The starting design is a 122-residue nanobody modelled against a DUF3567 domain-containing protein from Betaproteobacteria. All structures and binding outcomes here come from computation, and none has been measured.

Target sequence: MNIIYASDNYYVVEYPAQHGYELVDKRVQRGTFFQGDVADRFARSLQDAVAAEPSEERVDEFLGSFEILLNQPLVVH

Starting design: QLQLVESGGGLVQPGGSLRLSCEASGFTVSSYLMGWYRQAPGKQRELVAFIDSDGDIYYADSVKGRFTISRDNAKNTVYLQMNSLRPEDTAIYYCATALRSSGLLLVENFYWGKGTPVTVSS

The predicted pose of the binder on its target:
């Protein structure tokens, strides 16, 4: 596993063997692990966000929106 | 030139403790992301812990509650305190940096120490 992104607000950790990621919110010290179709969509969307406008502000906006989706009670599982 | 020198590895029994040190030269550890990685025989290198320039810390789940990363800016040194050691912690431990404080990180561009071996066995 490797760290692939760091900002003031987030870390993103890649888990190649599990085909997954962990999104770490530094402000609340919460890590959310995800894999499968969610991880595939995340990887594509992150790549697109970086390619379109490679600023930490834009990447953090994407990560913040994705974090909200991941932490809904019915989606966490 | 830029150097990372690990020390503190050794042979220890299960349940024992070790403190690893990584002394840096050529740059200031508090300015960058600093991490500990390990590589067991036949496995890929894996992240163990890291500390960023703001002092925010990440631990791999396998070491949470047992390992503590810290730094001493006056000595330009990063530490890994390893407690409650298990046989599966046996590896060569590497200190590493991206020489970046943030953004996208490519592990192939990291700077690495030579490693310090840790063996946990009865």
């Amino acid at each position: 596993m490797n760290i692939i992104y760091a900002s003031d607000n987030y870390y993103v950790v890649e888990y190649p063997a599990q085909h997954g990621y962990e999104l770490v919110d530094k402000r609340v010290q919460r890590g959310t692990f995800f894999q499968g179709d969610v991880a595939d969509r995340f990887a594509r969307s992150l790549q697109d966000a970086v390619a379109a406008e490679p600023s930490e502000e834009r990447v953090d906006e994407f990560l913040g929106s994705f974090e909200i989706l991941l932490n809904q009670p019915l989606v966490v599982h | 030139q830029l150097q990372l020198v690990e020390s503190g590895g050794g042979l220890v029994q299960p349940g024992g403790s070790l403190r690893l040190s990584c002394e840096a030269s050529g740059f200031t550890v508090s300015s960058y992301l600093m991490g500990w990685y390990r590589q067991a025989p036949g496995k890929q290198r894996e992240l163990v812990a890291f500390i960023d320039s703001d002092g925010d810390i990440y631990y791999a789940d396998s070491v949470k509650g047992r390992f503590t990363i810290s730094r001493d800016n006056a000595k330009n040194t990063v530490y890994l305190q390893m407690n409650s050691l298990r046989p599966e912690d046996t590896a060569i431990y590497y200190c590493a940096t991206a020489l970046r404080s943030s953004g996208l990180l490519l592990v192939e561009n990291f700077y690495w120490g030579k490693g310090t071996p840790v063996t946990v066995s009865s």

Numbering is sequential along each chain and follows no antibody scheme. The binder's CDR3 lies along the target's first strand, with backbone hydrogen bonds from G103 to target A6 and from L105 to target I4. Binder L104 rests against target Y5 and V50, while binder S102 and G103 hydrogen-bond to E56 on a target helix. Framework L47 holds target M1.

In CDR2, F50 and Y58 cover a patch of the target's strands around Y11. Binder D52 and D56 form salt bridges with K26 in a target loop, and binder D54 sits near the like-charged target D8. Each variant is compared with the working design, the best one so far.

Q: What does L104M+V107E, a pair of substitutions in CDR3, do to the starting design?

A: Computed binding goes up, and this variant becomes the working design. Methionine keeps the leucine's hydrophobic contacts with target Y5 and V50, and glutamate lies against target N2 as valine did. Framework Y37 also gains a hydrogen bond to N2. A polar neighbour may suit that asparagine better, but neither substitution can be credited alone.

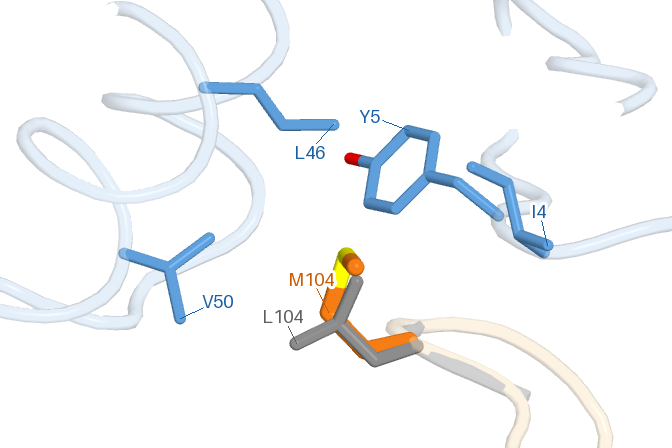
L104M beside target I4, Y5, L46 and V50, with the old side chain gray, the new one orange and the target's residues blue. Dashes in these pictures mark polar contacts in a single prediction; the text follows the consensus of the predictions, so the two can differ.

Q: What happens with D56N+M104L, which neutralizes a CDR2 acid and restores the CDR3 leucine?

A: The pair is predicted to weaken binding and is dropped. N56 still touches target K26 but loses the salt bridge, along with a backbone hydrogen bond to target Y11. L104 reaches target V50 but, in this model, no longer Y5. Losses at either site could be responsible.

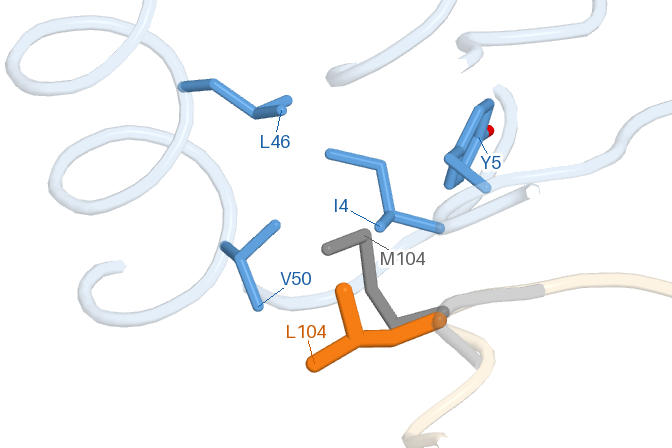
M104L with target I4, Y5, L46 and V50.

Q: How does L33F+S102F, with new phenylalanines in CDR1 and CDR3, compare?

A: Computed binding goes down sharply, so the working design stands. Binder L33 only grazes target A6, whereas S102 makes a hydrogen bond to target E56 that a phenylalanine side chain cannot supply. The variant cannot be placed reliably on the target, so both the lost bond and crowding by either ring remain possible causes.

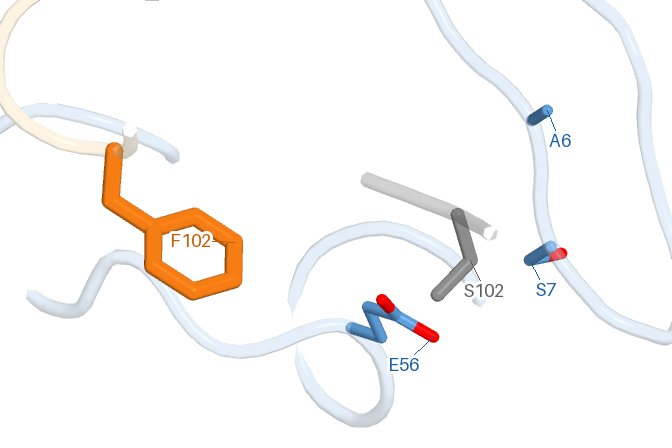
S102F laid onto the earlier design's pose, near target A6, S7 and E56.

Q: What is the effect of L105V, a shorter hydrophobic side chain in CDR3?

A: This substitution alone is predicted to weaken binding greatly, and leucine stays. L105 lies against target I3 and I4 and pairs its backbone with I4. No trustworthy pose emerges for the variant, but valine, which is smaller and branches closer to the backbone, probably covers too little of the strand.

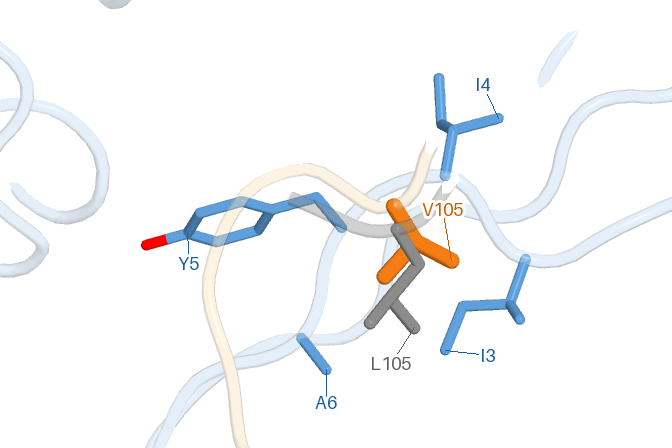
L105V alongside target I3, I4, Y5 and A6.

Q: And S102N, which exchanges one polar CDR3 residue for another?

A: Computed binding goes far down, and serine is retained. Its hydroxyl bonds to target E56, right beside the backbone contacts of binder G103. Asparagine can also donate hydrogen bonds, so the result suggests that size and geometry matter as well as polarity. The variant's pose is too uncertain to confirm this.

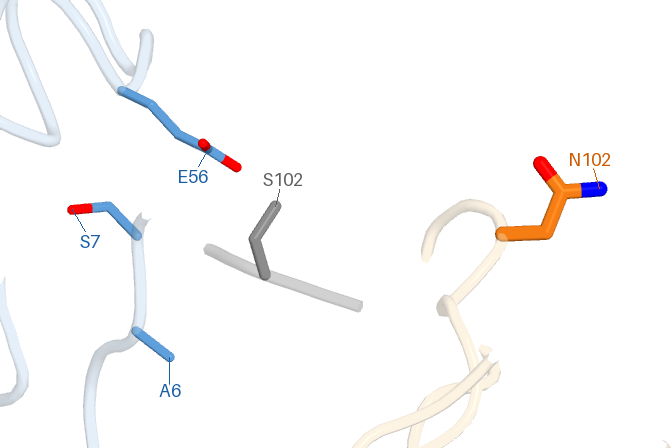
S102N overlaid on the earlier design's pose, with target A6, S7 and E56.

Q: Further along CDR3, what does N109D do?

A: It is predicted to strengthen binding and joins the working design. Neither asparagine nor aspartate makes a lasting contact with the target here. Elsewhere, binder L47 gains contact with target N2 as binder E107 loses it, and binder D56 gives up its backbone hydrogen bond to target Y11. These shifts do not explain the gain, which may be an indirect effect of charge or loop shape.

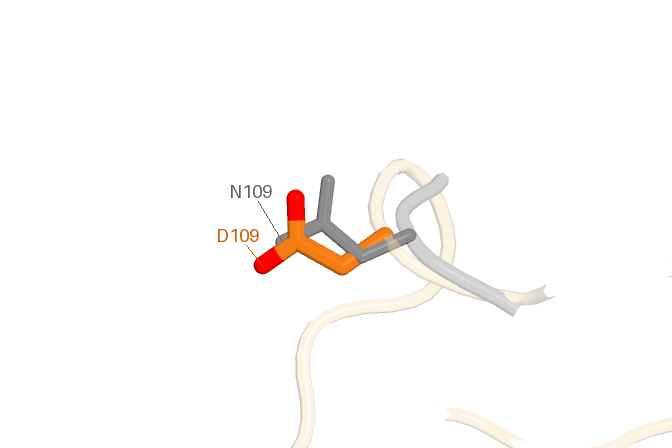
N109D, with no target residue near enough to be drawn.

Q: What follows from F50S+S102T, one substitution in CDR2 and one in CDR3?

A: Computed binding goes down steeply, and neither is kept. The F50 ring sits against target I3 and Y11, a surface that serine is too small to cover. Threonine preserves a hydroxyl for target E56 but adds a methyl group. Without a dependable model of the complex, losing the ring is a plausible cause, though threonine may contribute.

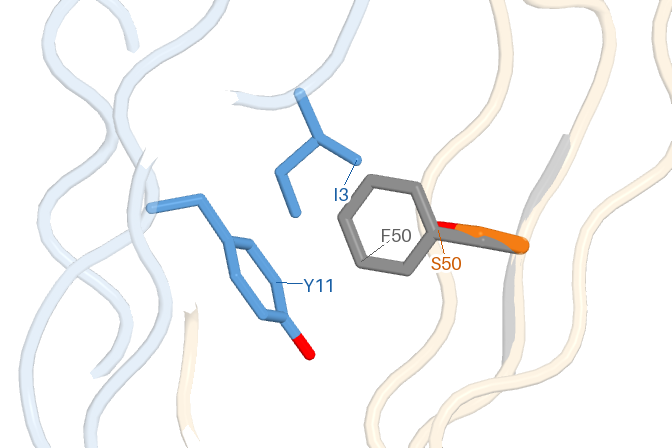
F50S placed on the earlier design's pose, next to target I3 and Y11.

Q: How does the design respond to Y58F+G103Y, in CDR2 and CDR3?

A: A large weakening of binding is predicted, and the variant is set aside. Binder Y58 contacts target M1, Y11, V13 and V24 and hydrogen-bonds to Y15 and E22, for which phenylalanine lacks the hydroxyl. Binder G103 bonds through its backbone to target A6 and E56, a close approach that may leave no room for tyrosine. The new pose is unresolved, and the two effects cannot be separated.

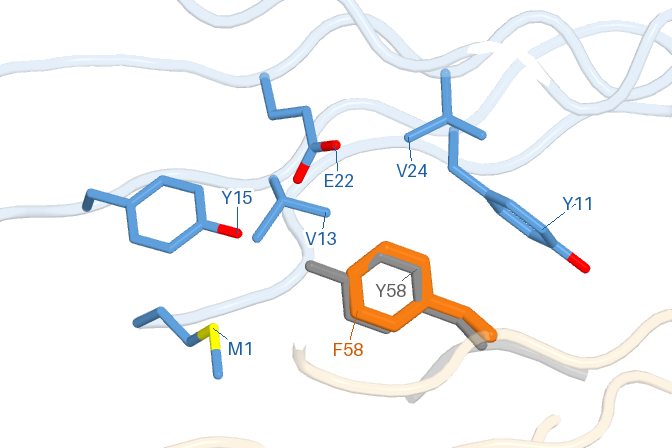
Y58F among target M1, Y11, V13, Y15, E22 and V24.

Q: What about Y58M+S102R, putting a flexible side chain in CDR2 and a positive charge in CDR3?

A: Computed binding goes down by a wide margin, leaving the working design as it is. Of the tyrosine's target partners, M58 keeps only V13. R102 trades serine's hydrogen bond for salt bridges with target D8 and E56, while framework Y37 and L47 lose their hold on target N2. The new charge pairs evidently do not make up for everything lost.

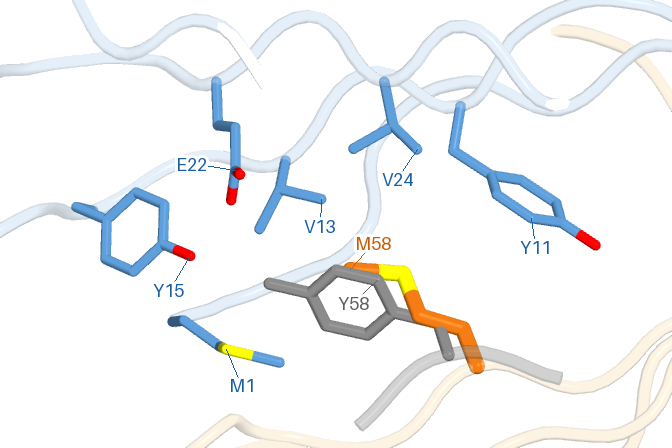
Y58M with target M1, Y11, V13, Y15, E22 and V24.

Q: Where does S102G+F110I, which shrinks two CDR3 residues, lead?

A: It is predicted to weaken binding severely and is not carried forward. Glycine removes the hydroxyl that bonds to target E56, and isoleucine replaces a ring that only brushes target N2. The model settles on no reliable arrangement, so the share of each substitution is unknown.

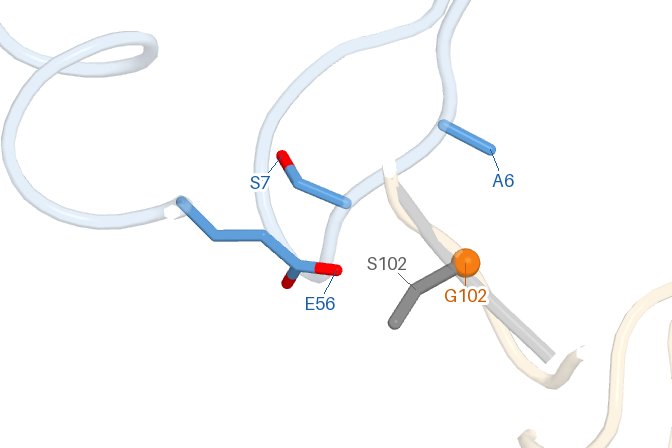
S102G near target A6, S7 and E56.

Q: What does F110S do by itself?

A: Computed binding goes down heavily, so phenylalanine remains. Its marginal contact with target N2 does not account for so large an effect, and the variant's placement is uncertain. The ring may instead support the shape of CDR3 from within the nanobody, something a small polar residue would do poorly.

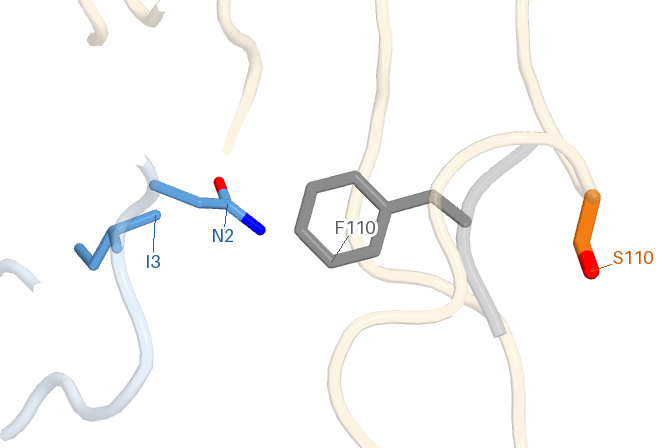
F110S superimposed on the earlier design's pose, with target N2 and I3.

Q: How does I57L+F110V fare, with both the CDR2 and CDR3 positions staying hydrophobic?

A: Binding is predicted to be much weaker, and the pair is discarded. Binder I57 has only a glancing contact with target Y11, as F110 has with target N2, and no credible pose shows the new contacts. Every variant lacking F110 so far does badly, which fits a structural role for the ring, although I57L may add a cost of its own.

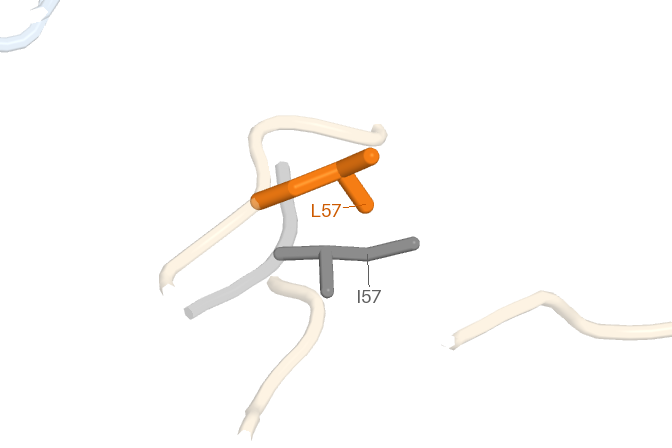
I57L, with no target residue within drawing distance.

Q: What comes of L105F, which puts an aromatic ring in place of the CDR3 leucine?

A: Computed binding goes up greatly, and the working design takes on F105. The backbone hydrogen bond to target I4 persists, while contact extends from I3 and I4 to Y5 and A6. Binder E107 also gains a hydrogen bond to target N2. Valine, leucine and phenylalanine rank in order of size, suggesting that this position rewards broader coverage of the strand.

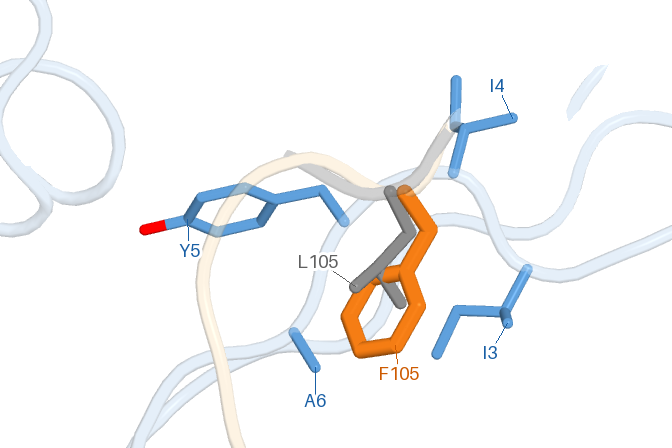
L105F alongside target I3, I4, Y5 and A6.

Q: What is the result of D52E, which lengthens a CDR2 acid by one carbon?

A: The substitution is predicted to weaken binding, and aspartate stays. E52 keeps the hydrogen bond to target Y11 and the salt bridge with K26, and it also leans against Y11. However, binder L33 loses contact with target I3, binder Y58 no longer rests on target E22, and binder E107 loses its bond to target N2. Accommodating the longer side chain may shift the rest of the interface.

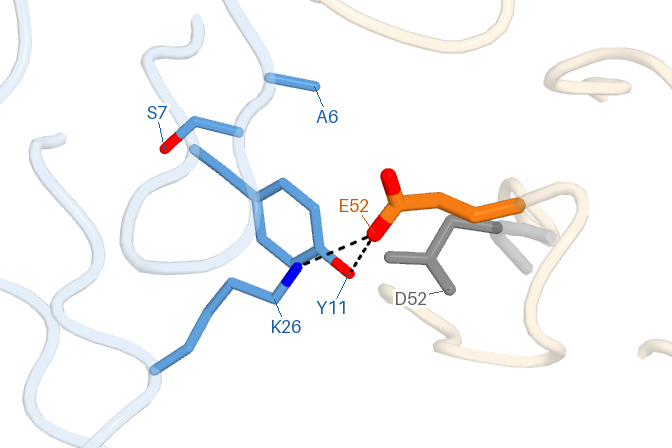
D52E with target A6, S7, Y11 and K26.

Q: Nearby in CDR2, how does D56Y turn out?

A: Computed binding goes down, and the variant is not adopted. Tyrosine lies against target Y11 and K26 but cannot form the aspartate's salt bridge with K26. Binder D52 gains contact with Y11, while binder Y58 loses its packing against target E22. Together with the earlier variant containing D56N, this suggests that negative charge is worth more here than added surface.

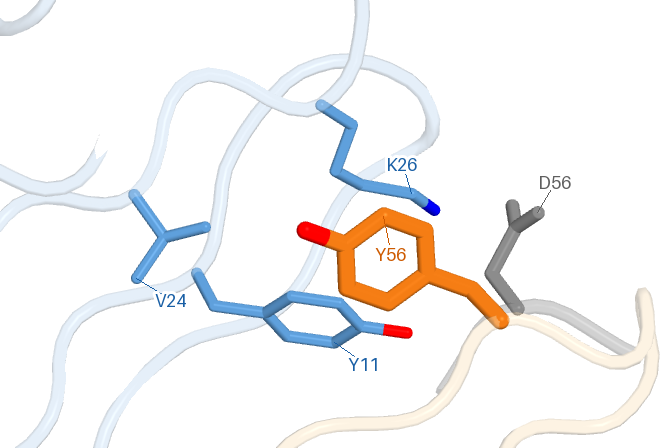
D56Y beside target Y11, V24 and K26.

Q: What happens with F50Y+S102K, which adds a hydroxyl in CDR2 and a lysine in CDR3?

A: The pair is predicted to weaken binding substantially, so the working design is unchanged. Y50 keeps the ring's contacts with target I3 and Y11. K102 forms a salt bridge with target D8 and touches E56, but without serine's hydrogen bond. Binder L33 also parts from target I3, and binder E107 loses its bond to target N2. Other results at position 102 cast suspicion on the lysine, though F50Y is not tested alone.

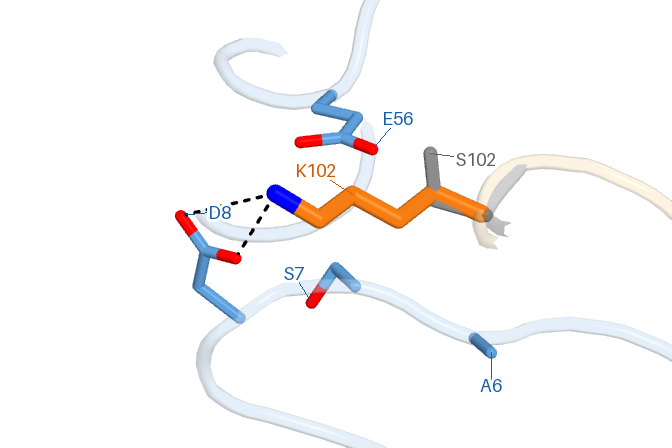
S102K near target A6, S7, D8 and E56.

The best design overall carries L104M+V107E+L105F+N109D. Its computed binding is far stronger than that of the starting design, and its interface is predicted with confidence.

Final design: QLQLVESGGGLVQPGGSLRLSCEASGFTVSSYLMGWYRQAPGKQRELVAFIDSDGDIYYADSVKGRFTISRDNAKNTVYLQMNSLRPEDTAIYYCATALRSSGMFLEEDFYWGKGTPVTVSS

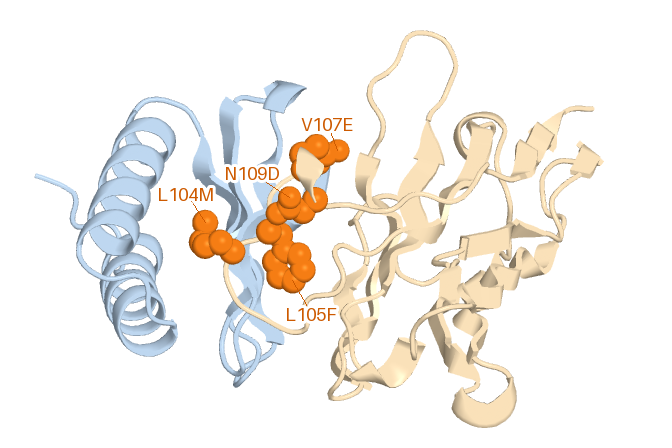
The whole final complex, with the target pale blue, the binder pale orange and the side chains that differ from the start as orange spheres.

The predictions favor a binder that pairs its CDR3 backbone with the target's first strand and covers it with hydrophobic side chains. Phenylalanine at binder position 105, spanning target I3 to A6, has the clearest support, with M104 beside it against target Y5 and V50. Small S102 and G103 engage target E56, polar Y37 and E107 bond to target N2, and framework L47 holds target M1. In CDR2, the favored arrangement keeps the F50 ring on target I3 and Y11, the Y58 hydroxyl toward target Y15 and E22, and short acids at 52 and 56 beside target K26.

The predictions argue against shrinking binder residue 105, lengthening D52 or removing the charge of D56. Every variant that replaces S102 or Y58 fares much worse, although among these only S102N is tested alone. They also favor D109 and F110 in the binder, so residues with little or no target contact should not be assumed free to change.